Fitting an antibody to a mixed-charge face of an HMA domain

The target is an HMA domain-containing protein from the Terrabacteria group, and the binder is an antibody Fv, a paired heavy and light variable domain. The site poses a mixed chemical problem. A helix carrying several acidic side chains lies beside a strand where small hydrophobic residues alternate with polar and charged ones. A binder must therefore bury greasy surface while answering charges of both signs. Everything reported here about structure and binding was computed; none of it was measured.

Target sequence: MMKKMIIQLGTLTCPSCMQKIENAVSQQKGVENVKVLFNASKVKADFQAEQTSPEVLQKVIEDLGYEVETVKVKELS

Starting antibody, heavy chain then light chain: VH: EVQLQQSGAELVKPGASVKLSCTASGFTVSTVRMHWVKQRPEQGLEWIGRIQALFDSTKYDPKFQGKATITADTSSNAAYLQLSSLTSEDTAVYFCARGFTRLDYWGQGTLVTVSS VL: DIVLTQSPASLAVSLGQRATISCRASESLLKSGVNLLHWYQQKPGQPPKLLIYRASNLQSGIPTRFSGSGSRTDFTLTINPVEADDVATYYCQQSFRLPWAFGGGTKLEIK

Predicted complex (target, then binder):
């Protein structure tokens, strides 16, 4: 079942942060359509709930040292 | 505007239980981690634990295992702290706060007084 | 568990002077280039208020006379110049590992 994770980060200040986050999240199994919105400091990703979880994806971002402010999960229609 | 409104002061007897509430406005509790912090009058701040309601995930300081139960309710947009088997050591102000790595917003605190 | 040791326990400073508060951690708080150490101010009868996050970042709405420095295990909160409104207790807090810990506090007074 496909779901969308939306993570609000603390203000991103470097362009290389986008690539680091995108690479790390995209490498997770069952993840597609990763978007890092620099000006909004948001990360969006689609994931297969059977293959990964939003908790795993949140941890990937936290382990890179980026500040998470909110996390939402939506079902895809 | 972000606010955390806590329930009123409690005067309770030893051995009883109490459940404190922390109601959020300006954000949804399911999108953050909510924390509880104890402060005794002559001592500093003690982290009790936190909940991330999105994952139904709670974590506690081992000192509060069995004493404290943290829950959240999305429909009321609130987090709760239940304290059981109260003793005089539980007399304190209890704060709720939100944050993932830092506690950027705090409730006003709830005084719990345990008195025979 | 990580222990945070604050010094001094109390401090009396004249208006307009500099106050320096130390927080020492029992192990490094550096994770991926970020120091997970935060500072709070608490006035009597009020909740703590976040001042400084990640060692040196000033929280929105906090005056620039507050600053933080340090890395790994040794951290400092500086208030310069001290004003009457700064009478409070100051706490450091680590978010590096559960359980989270607060320092024992430093009470600032005006002499």
């Amino acid at each position: 079942m496909m779901k969308k994770m939306i993570i609000q980060l603390g203000t991103l200040t470097c362009p290389s942060c986008m690539q680091k986050i995108e690479n790390a999240v995209s490498q997770q199994k069952g993840v597609e359509n990763v978007k890092v919105l620099f000006n909004a400091s948001k990360v969006k990703a689609d994931f297969q709930a059977e293959q990964t979880s939003p908790e795993v994806l949140q941890k990937v971002i936290e382990d890179l040292g980026y500040e998470v402010e909110t996390v939402k999960v939506k079902e895809l229609s | 505007e972000v606010q955390l409104q806590q329930s009123g002061a409690e005067l309770v007897k030893p051995g009883a239980s109490v459940k404190l509430s922390c109601t959020a406005s300006g954000f949804t509790v399911s999108t953050v981690r909510m924390h509880w912090v104890k402060q005794r009058p002559e001592q500093g701040l003690e982290w009790i634990g936190r909940i991330q309601a999105l994952f139904d995930s709670t974590k506690y300081d081992p000192k509060f295992q069995g004493k404290a139960t943290i829950t959240a309710d999305t429909s009321s947009n609130a987090a709760y702290l239940q304290l059981s088997s109260l003793t005089s050591e539980d007399t304190a102000v209890y704060f709720c706060a939100r944050g993932f790595t830092r506690l950027d917003y705090w409730g006003q605190g709830t005084l719990v007084t345990v008195s025979s | 568990d990580i222990v945070l040791t604050q010094s001094p326990a109390s401090l009396a400073v004249s208006l307009g002077q500099r106050a320096t508060i130390s927080c020492r951690a029992s192990e490094s708080l550096l994770k991926s280039g970020v120091n997970l150490l935060h500072w709070y101010q608490q006035k009597p009868g009020q909740p703590p208020k976040l001042l400084i996050y990640r060692a040196s970042n000033l929280q929105s709405g906090i005056p620039t006379r507050f600053s933080g420095s340090g890395s790994r295990t040794d951290f400092t909160l500086t208030i310069n110049p001290v004003e009457a409104d700064d009478v409070a207790t100051y706490y450091c807090q680590q978010s590096f590992r559960l359980p989270w810990a607060f320092g024992g506090g430093t009470k600032l007074e005006i002499k």

Binder residues carry the prefix H: or L: and are numbered sequentially along each chain; residues without a prefix belong to the target. In the starting model, three CDR-H2 residues lay across the helix and strand: H:Phe55 packed on Pro54, Glu55 and Gln58, H:Gln52 hydrogen-bonded to Gln58, and H:Leu54 packed on Val71 and Val73. From CDR-H1, H:Thr31 packed on Thr70 and Lys72 and paired backbone to backbone with Val71, while H:Arg33 formed a salt bridge with Glu62. In CDR-H3, H:Phe100 covered Val68, Glu69 and Val71, and H:Arg102 formed a salt bridge with Glu67. The light chain added a salt bridge from L:Arg54 to Glu67 and a hydrogen bond from the L:Ser32 side chain to the backbone of Asp63.

The first step combined two substitutions, H:Phe55 to Ile and H:Phe100 to Tyr. The pair scored far below the current lead, which was kept. Both phenylalanines had packed on the target, one at the helix and one at the strand, but the model found no reliable placement for their replacements. Losing an aromatic ring at 55 may have mattered, though the two effects cannot be separated.

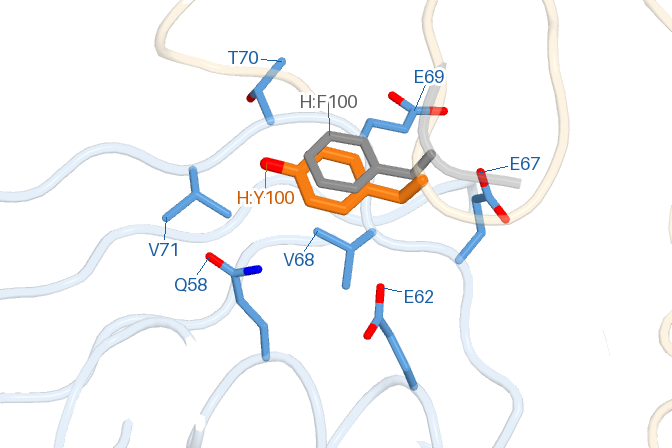
H:Phe100 to Tyr, with the old side chain in gray, the new one in orange and target residues, including Val68, Glu69 and Val71, in blue. The close-ups each come from a single predicted structure, whose polar contacts are dashed; a bond that most other predictions lack is treated as absent in the text.

The next step made one substitution in CDR-H2, H:Phe55 to Leu. It was strongly disfavored by the calculation, and the current lead stayed. Phenylalanine had packed on Pro54, Glu55 and Gln58, whereas leucine gave no dependable pose. Leucine is hydrophobic but has no flat ring, which probably suits this patch less well.

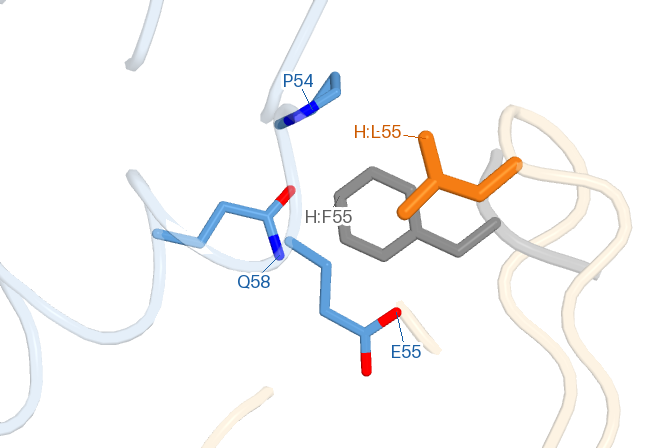
H:Phe55 to Leu beside target residues Pro54, Glu55 and Gln58.

Then came H:Gln52 to Ala together with H:Phe55 to Pro. This pair, too, scored far below the current lead and was dropped. Alanine cannot replace the side-chain hydrogen bond to Gln58, and proline is much smaller than phenylalanine. Either loss could have contributed, and no trustworthy pose emerged to apportion the blame.

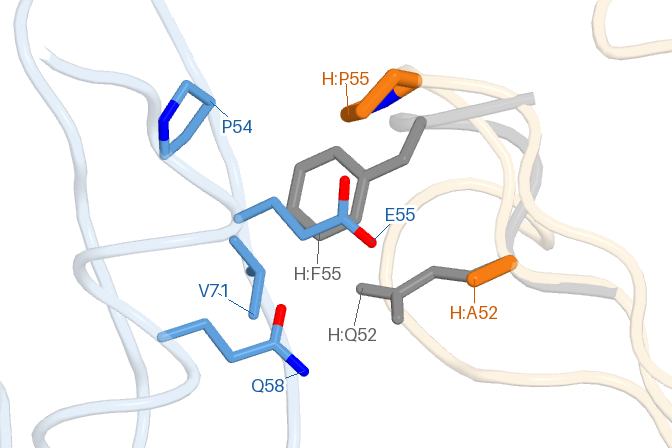
H:Phe55 to Pro and H:Gln52 to Ala, laid onto the earlier design's pose, near Pro54, Glu55, Gln58 and Val71.

In the light chain, CDR-L1 received L:Val34 to Thr. The calculation scored it level with the current lead, so the lead was left unchanged. Both side chains made only marginal contact with Gly65. They are also similar in size, which may be why the exchange made so little difference.

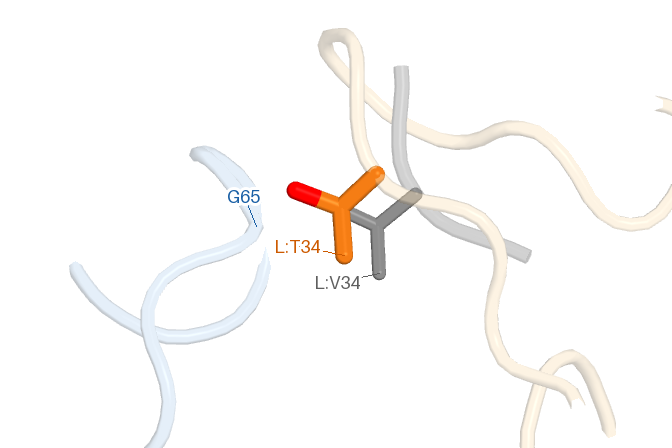
L:Val34 to Thr near target residue Gly65.

Position 55 changed again with H:Phe55 to Arg, this time alone. The substitution was heavily disfavored, and the current lead held. The aromatic packing on Pro54, Glu55 and Gln58 gave way to an uncertain pose. A positive charge might have been expected to welcome Glu55, but it evidently did not make up for the lost hydrophobic ring in this prediction.

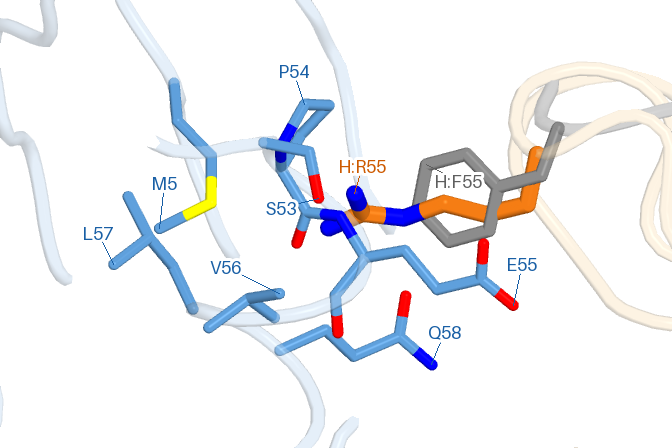
H:Phe55 to Arg, laid onto the earlier design's pose, with target residues including Pro54, Glu55 and Gln58.

A CDR-H1 step followed, H:Ser30 to Ala. It scored about the same as the current lead and was not carried forward. Serine had only grazed Val71, and alanine did likewise. With so little contact at stake, losing one hydroxyl probably cost little.

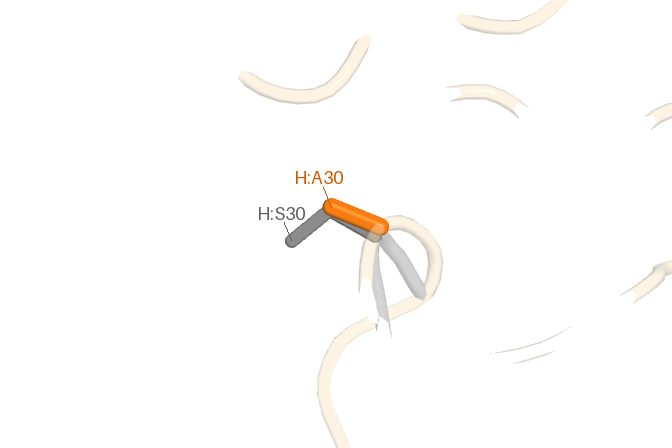
H:Ser30 to Ala, with no target residue close enough to be drawn.

The following step paired H:Leu54 to Val with H:Phe100 to Tyr. Together they scored far below the current lead, which remained in place. H:Leu54 had packed on Val71 and Val73, and H:Phe100 on Val68, Glu69 and Val71; neither new residue was placed with confidence. Valine's smaller side chain may fill less space against the strand, but the tyrosine change is an equally open explanation.

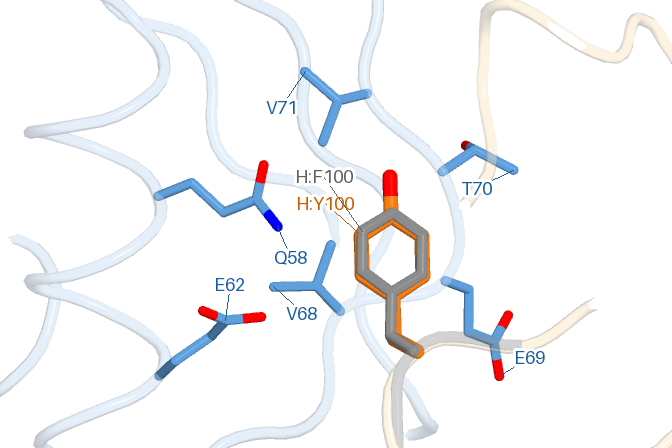
H:Phe100 to Tyr near target residues including Val68, Glu69, Thr70 and Val71.

Next, H:Phe55 to Tyr was joined by L:Ser32 to Trp. The combination was strongly disfavored, leaving the current lead intact. Tyrosine keeps an aromatic ring but adds a polar hydroxyl, while tryptophan replaces a small residue whose side chain had hydrogen-bonded to the backbone of Asp63. The large tryptophan may have been hard to accommodate, but no reliable pose showed which change did the harm.

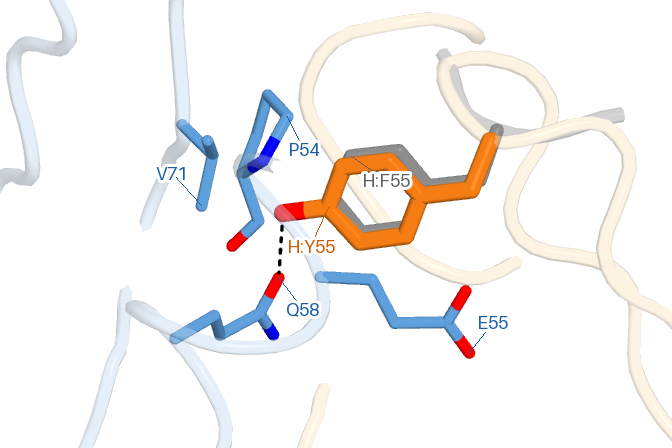
H:Phe55 to Tyr near target residues Pro54, Glu55, Gln58 and Val71.

H:Ser57 to Tyr, also in CDR-H2, was made alone. It scored far below the current lead and was discarded. Serine had made only slight contact with Glu55, so there was little to lose directly. The likelier problem is bulk: a large ring at this position may disturb the neighboring packing, although the uncertain pose cannot confirm it.

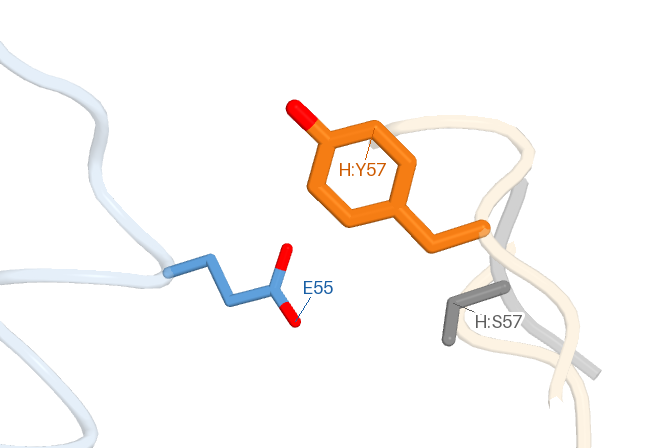
H:Ser57 to Tyr beside target residue Glu55.

The next step turned to CDR-H3 with H:Arg102 to Lys. It was favored by the calculation and became the current lead. Arginine had formed a salt bridge with Glu67; lysine kept that bridge and also packed against the same residue. The positive charge was preserved, and lysine's slimmer end group may simply fit better here.

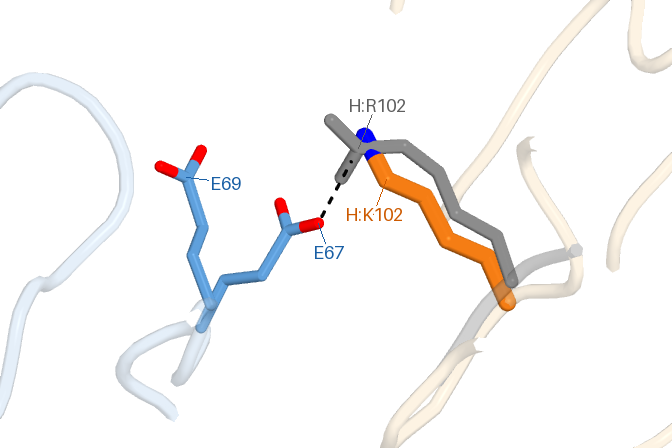
H:Arg102 to Lys near target residues Glu67 and Glu69.

Two substitutions then arrived together, H:Thr28 to Asp in CDR-H1 and L:Phe96 to His in CDR-L3. The pair scored above the current lead and was carried forward. Neither position had a steady contact with the target before or after, so the contacts do not explain the gain, nor do they show which change produced it.

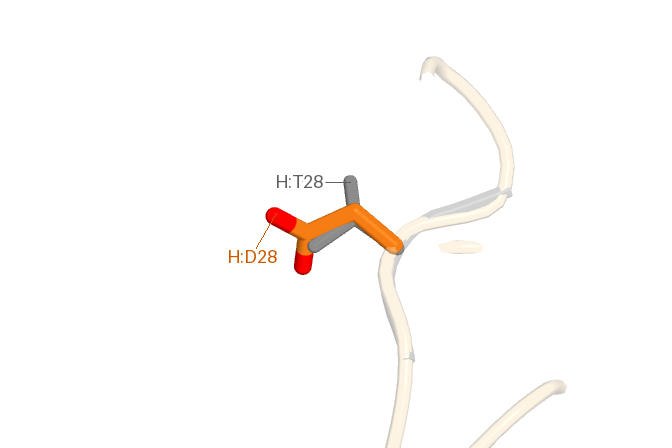
H:Thr28 to Asp, with no target residue close enough to be drawn.

H:Thr31 to Asp was combined with H:Lys102 to Arg. The calculation disfavored the pair, and the current lead stayed. Aspartate kept the packing on Thr70 and Lys72 and the backbone pairing with Val71, and even gained a salt bridge with Lys72. Arginine retained its bridge to Glu67 but lost the packing there. That loss may have counted, but aspartate's share is unknown.

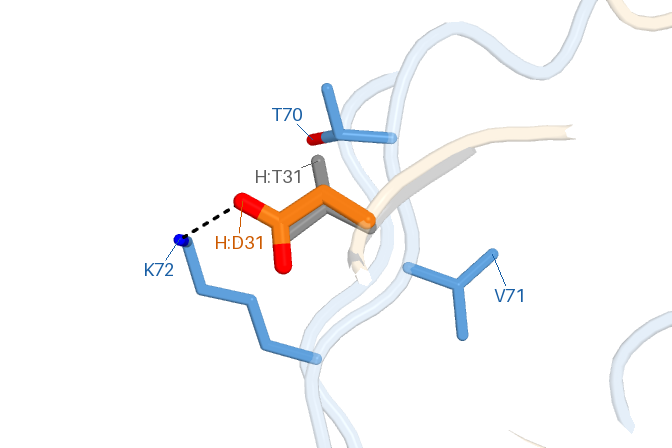
H:Thr31 to Asp near target residues Thr70, Val71 and Lys72.

The next pair was H:Arg33 to Leu and H:Leu54 to Phe. It scored far below the current lead and was rejected. Leucine cannot form the salt bridge that H:Arg33 had made with Glu62, and phenylalanine is bulkier than the leucine that had packed on Val71 and Val73. Both are plausible faults, but neither was isolated, and the pose was unreliable.

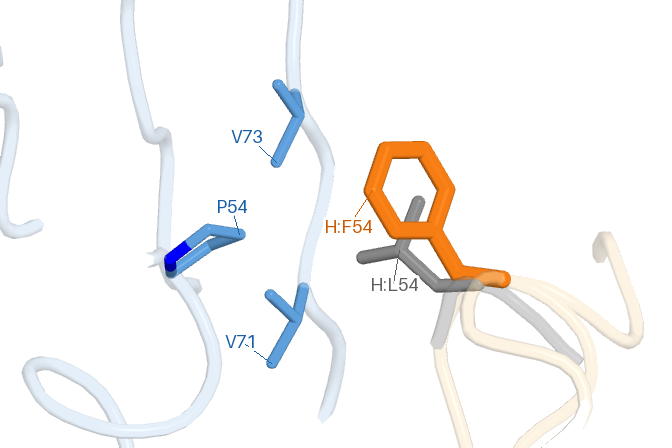
H:Leu54 to Phe, laid onto the earlier design's pose, near target residues Pro54, Val71 and Val73.

H:Gln52 to Tyr stood alone in CDR-H2. It was strongly disfavored, so the current lead was retained. Glutamine had hydrogen-bonded to Gln58; no confident arrangement was found for tyrosine. A bulky ring probably cannot take the place of glutamine's compact amide at this position.

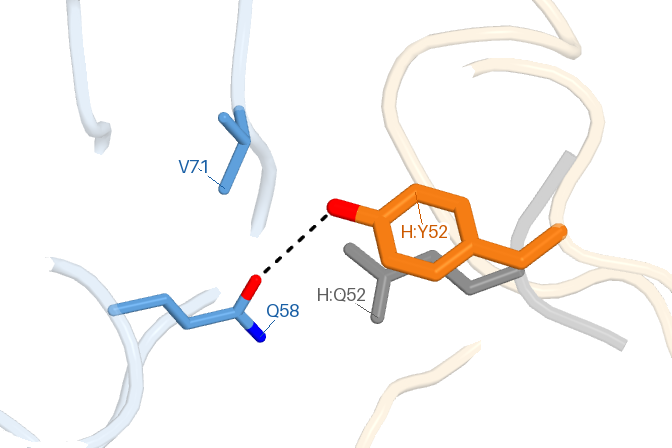
H:Gln52 to Tyr near target residues Gln58 and Val71.

In CDR-H3, H:Asp104 was changed to Ser. The substitution was favored and became the current lead. Position 104 touched nothing steadily in either version, but its surroundings shifted: H:Phe100 now also packed on Thr70 and H:Thr101 hydrogen-bonded to Glu67, while H:Thr31 lost its packing on Lys72. Removing a negative charge from a loop that meets acidic Glu67 may have helped.

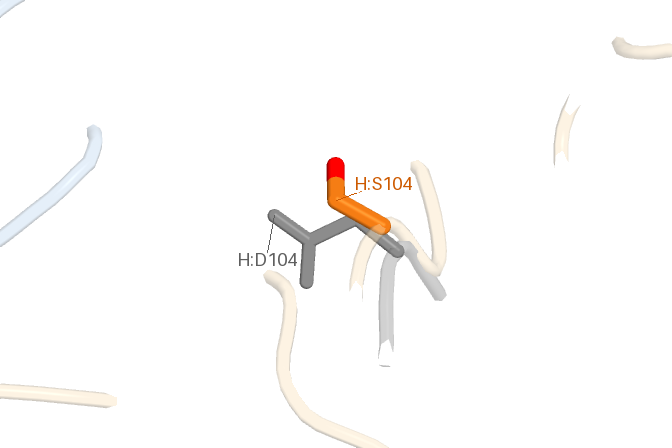
H:Asp104 to Ser, with no target residue close enough to be drawn.

H:Ser30 to Asp came next, alongside H:Thr101 to Ser. Together they scored above the current lead and were both adopted. Aspartate still only brushed Val71, and serine at 101 lost the hydrogen bond to Glu67 that threonine had made. The listed contacts therefore do not account for the gain, and its source between the two remains unresolved.

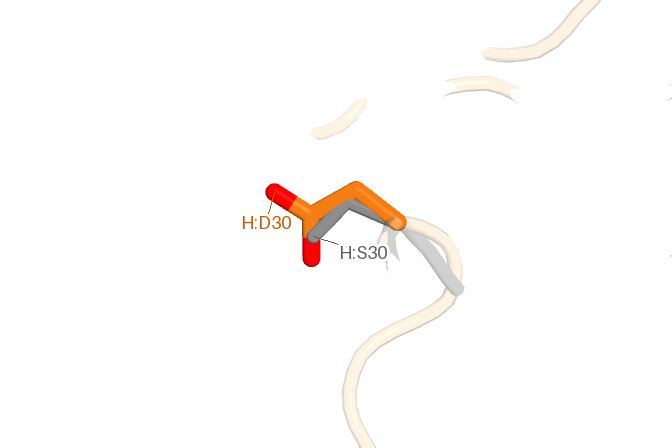
H:Ser30 to Asp, with no target residue close enough to be drawn.

Then H:Phe55 to Ile was paired with L:Ser32 to Arg. The pair scored far below the current lead and was not kept. Isoleucine packed only on Glu55, giving up Pro54 and Gln58. L:Arg32 preserved the hydrogen bond to the backbone of Asp63 and added packing there, yet other contacts vanished: H:Phe100 with Thr70, and the salt bridges from H:Lys102 to Glu67 and L:Lys31 to Asp63. The smaller, ringless isoleucine may have covered the helix poorly, but the arginine's part is unclear.

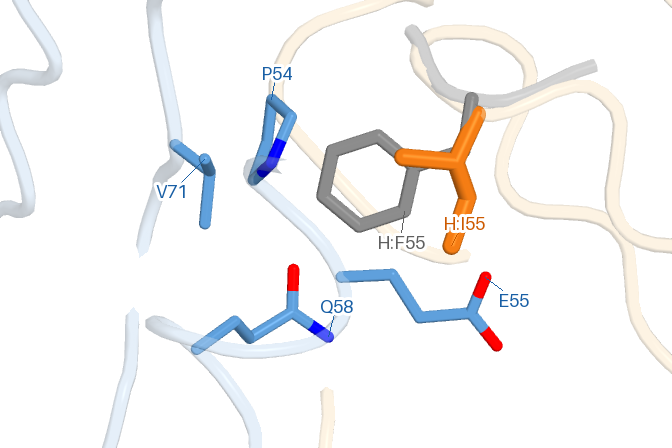
H:Phe55 to Ile near target residues Pro54, Glu55, Gln58 and Val71.

The best design overall was therefore the lead carrying H:Thr28 to Asp, H:Ser30 to Asp, H:Thr101 to Ser, H:Arg102 to Lys, H:Asp104 to Ser and L:Phe96 to His. It scored far above the starting antibody in the calculation, with a confidently predicted interface.

Final antibody, heavy chain then light chain: VH: EVQLQQSGAELVKPGASVKLSCTASGFDVDTVRMHWVKQRPEQGLEWIGRIQALFDSTKYDPKFQGKATITADTSSNAAYLQLSSLTSEDTAVYFCARGFSKLSYWGQGTLVTVSS VL: DIVLTQSPASLAVSLGQRATISCRASESLLKSGVNLLHWYQQKPGQPPKLLIYRASNLQSGIPTRFSGSGSRTDFTLTINPVEADDVATYYCQQSHRLPWAFGGGTKLEIK

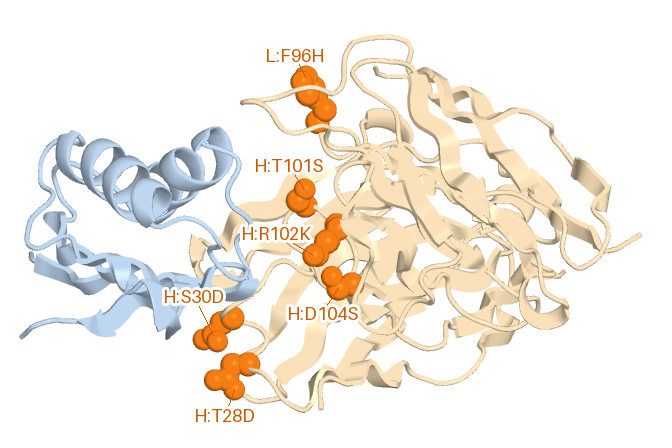
The whole final complex, with the target in pale blue, the binder in pale orange and the side chains that differ from the start as orange spheres.

What the predictions favor on this target is an aromatic anchor on the helix, a hydrophobic cover on the strand, and positive charges facing the acidic residues. Phenylalanine at H:55 is the clearest requirement: leucine and arginine each failed alone, and isoleucine, proline and tyrosine failed in company. H:Gln52, which hydrogen-bonds to Gln58, should not become tyrosine, and H:57 should stay small rather than take that same bulky ring.

Against the strand, the predictions support leucine at H:54 and phenylalanine at H:100, though their replacements were only seen within pairs. The same doubt covers H:Arg33, the partner of Glu62, and L:Ser32, which holds the backbone of Asp63. At H:102 a positive charge facing Glu67 is favored, with lysine preferred to arginine. At H:104, serine is preferred to aspartate.

Away from the main contacts, aspartate at H:28 and H:30, serine at H:101 and histidine at L:96 came with gains, but only in pairs, so their separate worth is unproven. Above all, the predictions advise against trading away the H:55 ring or crowding CDR-H2 with extra bulk.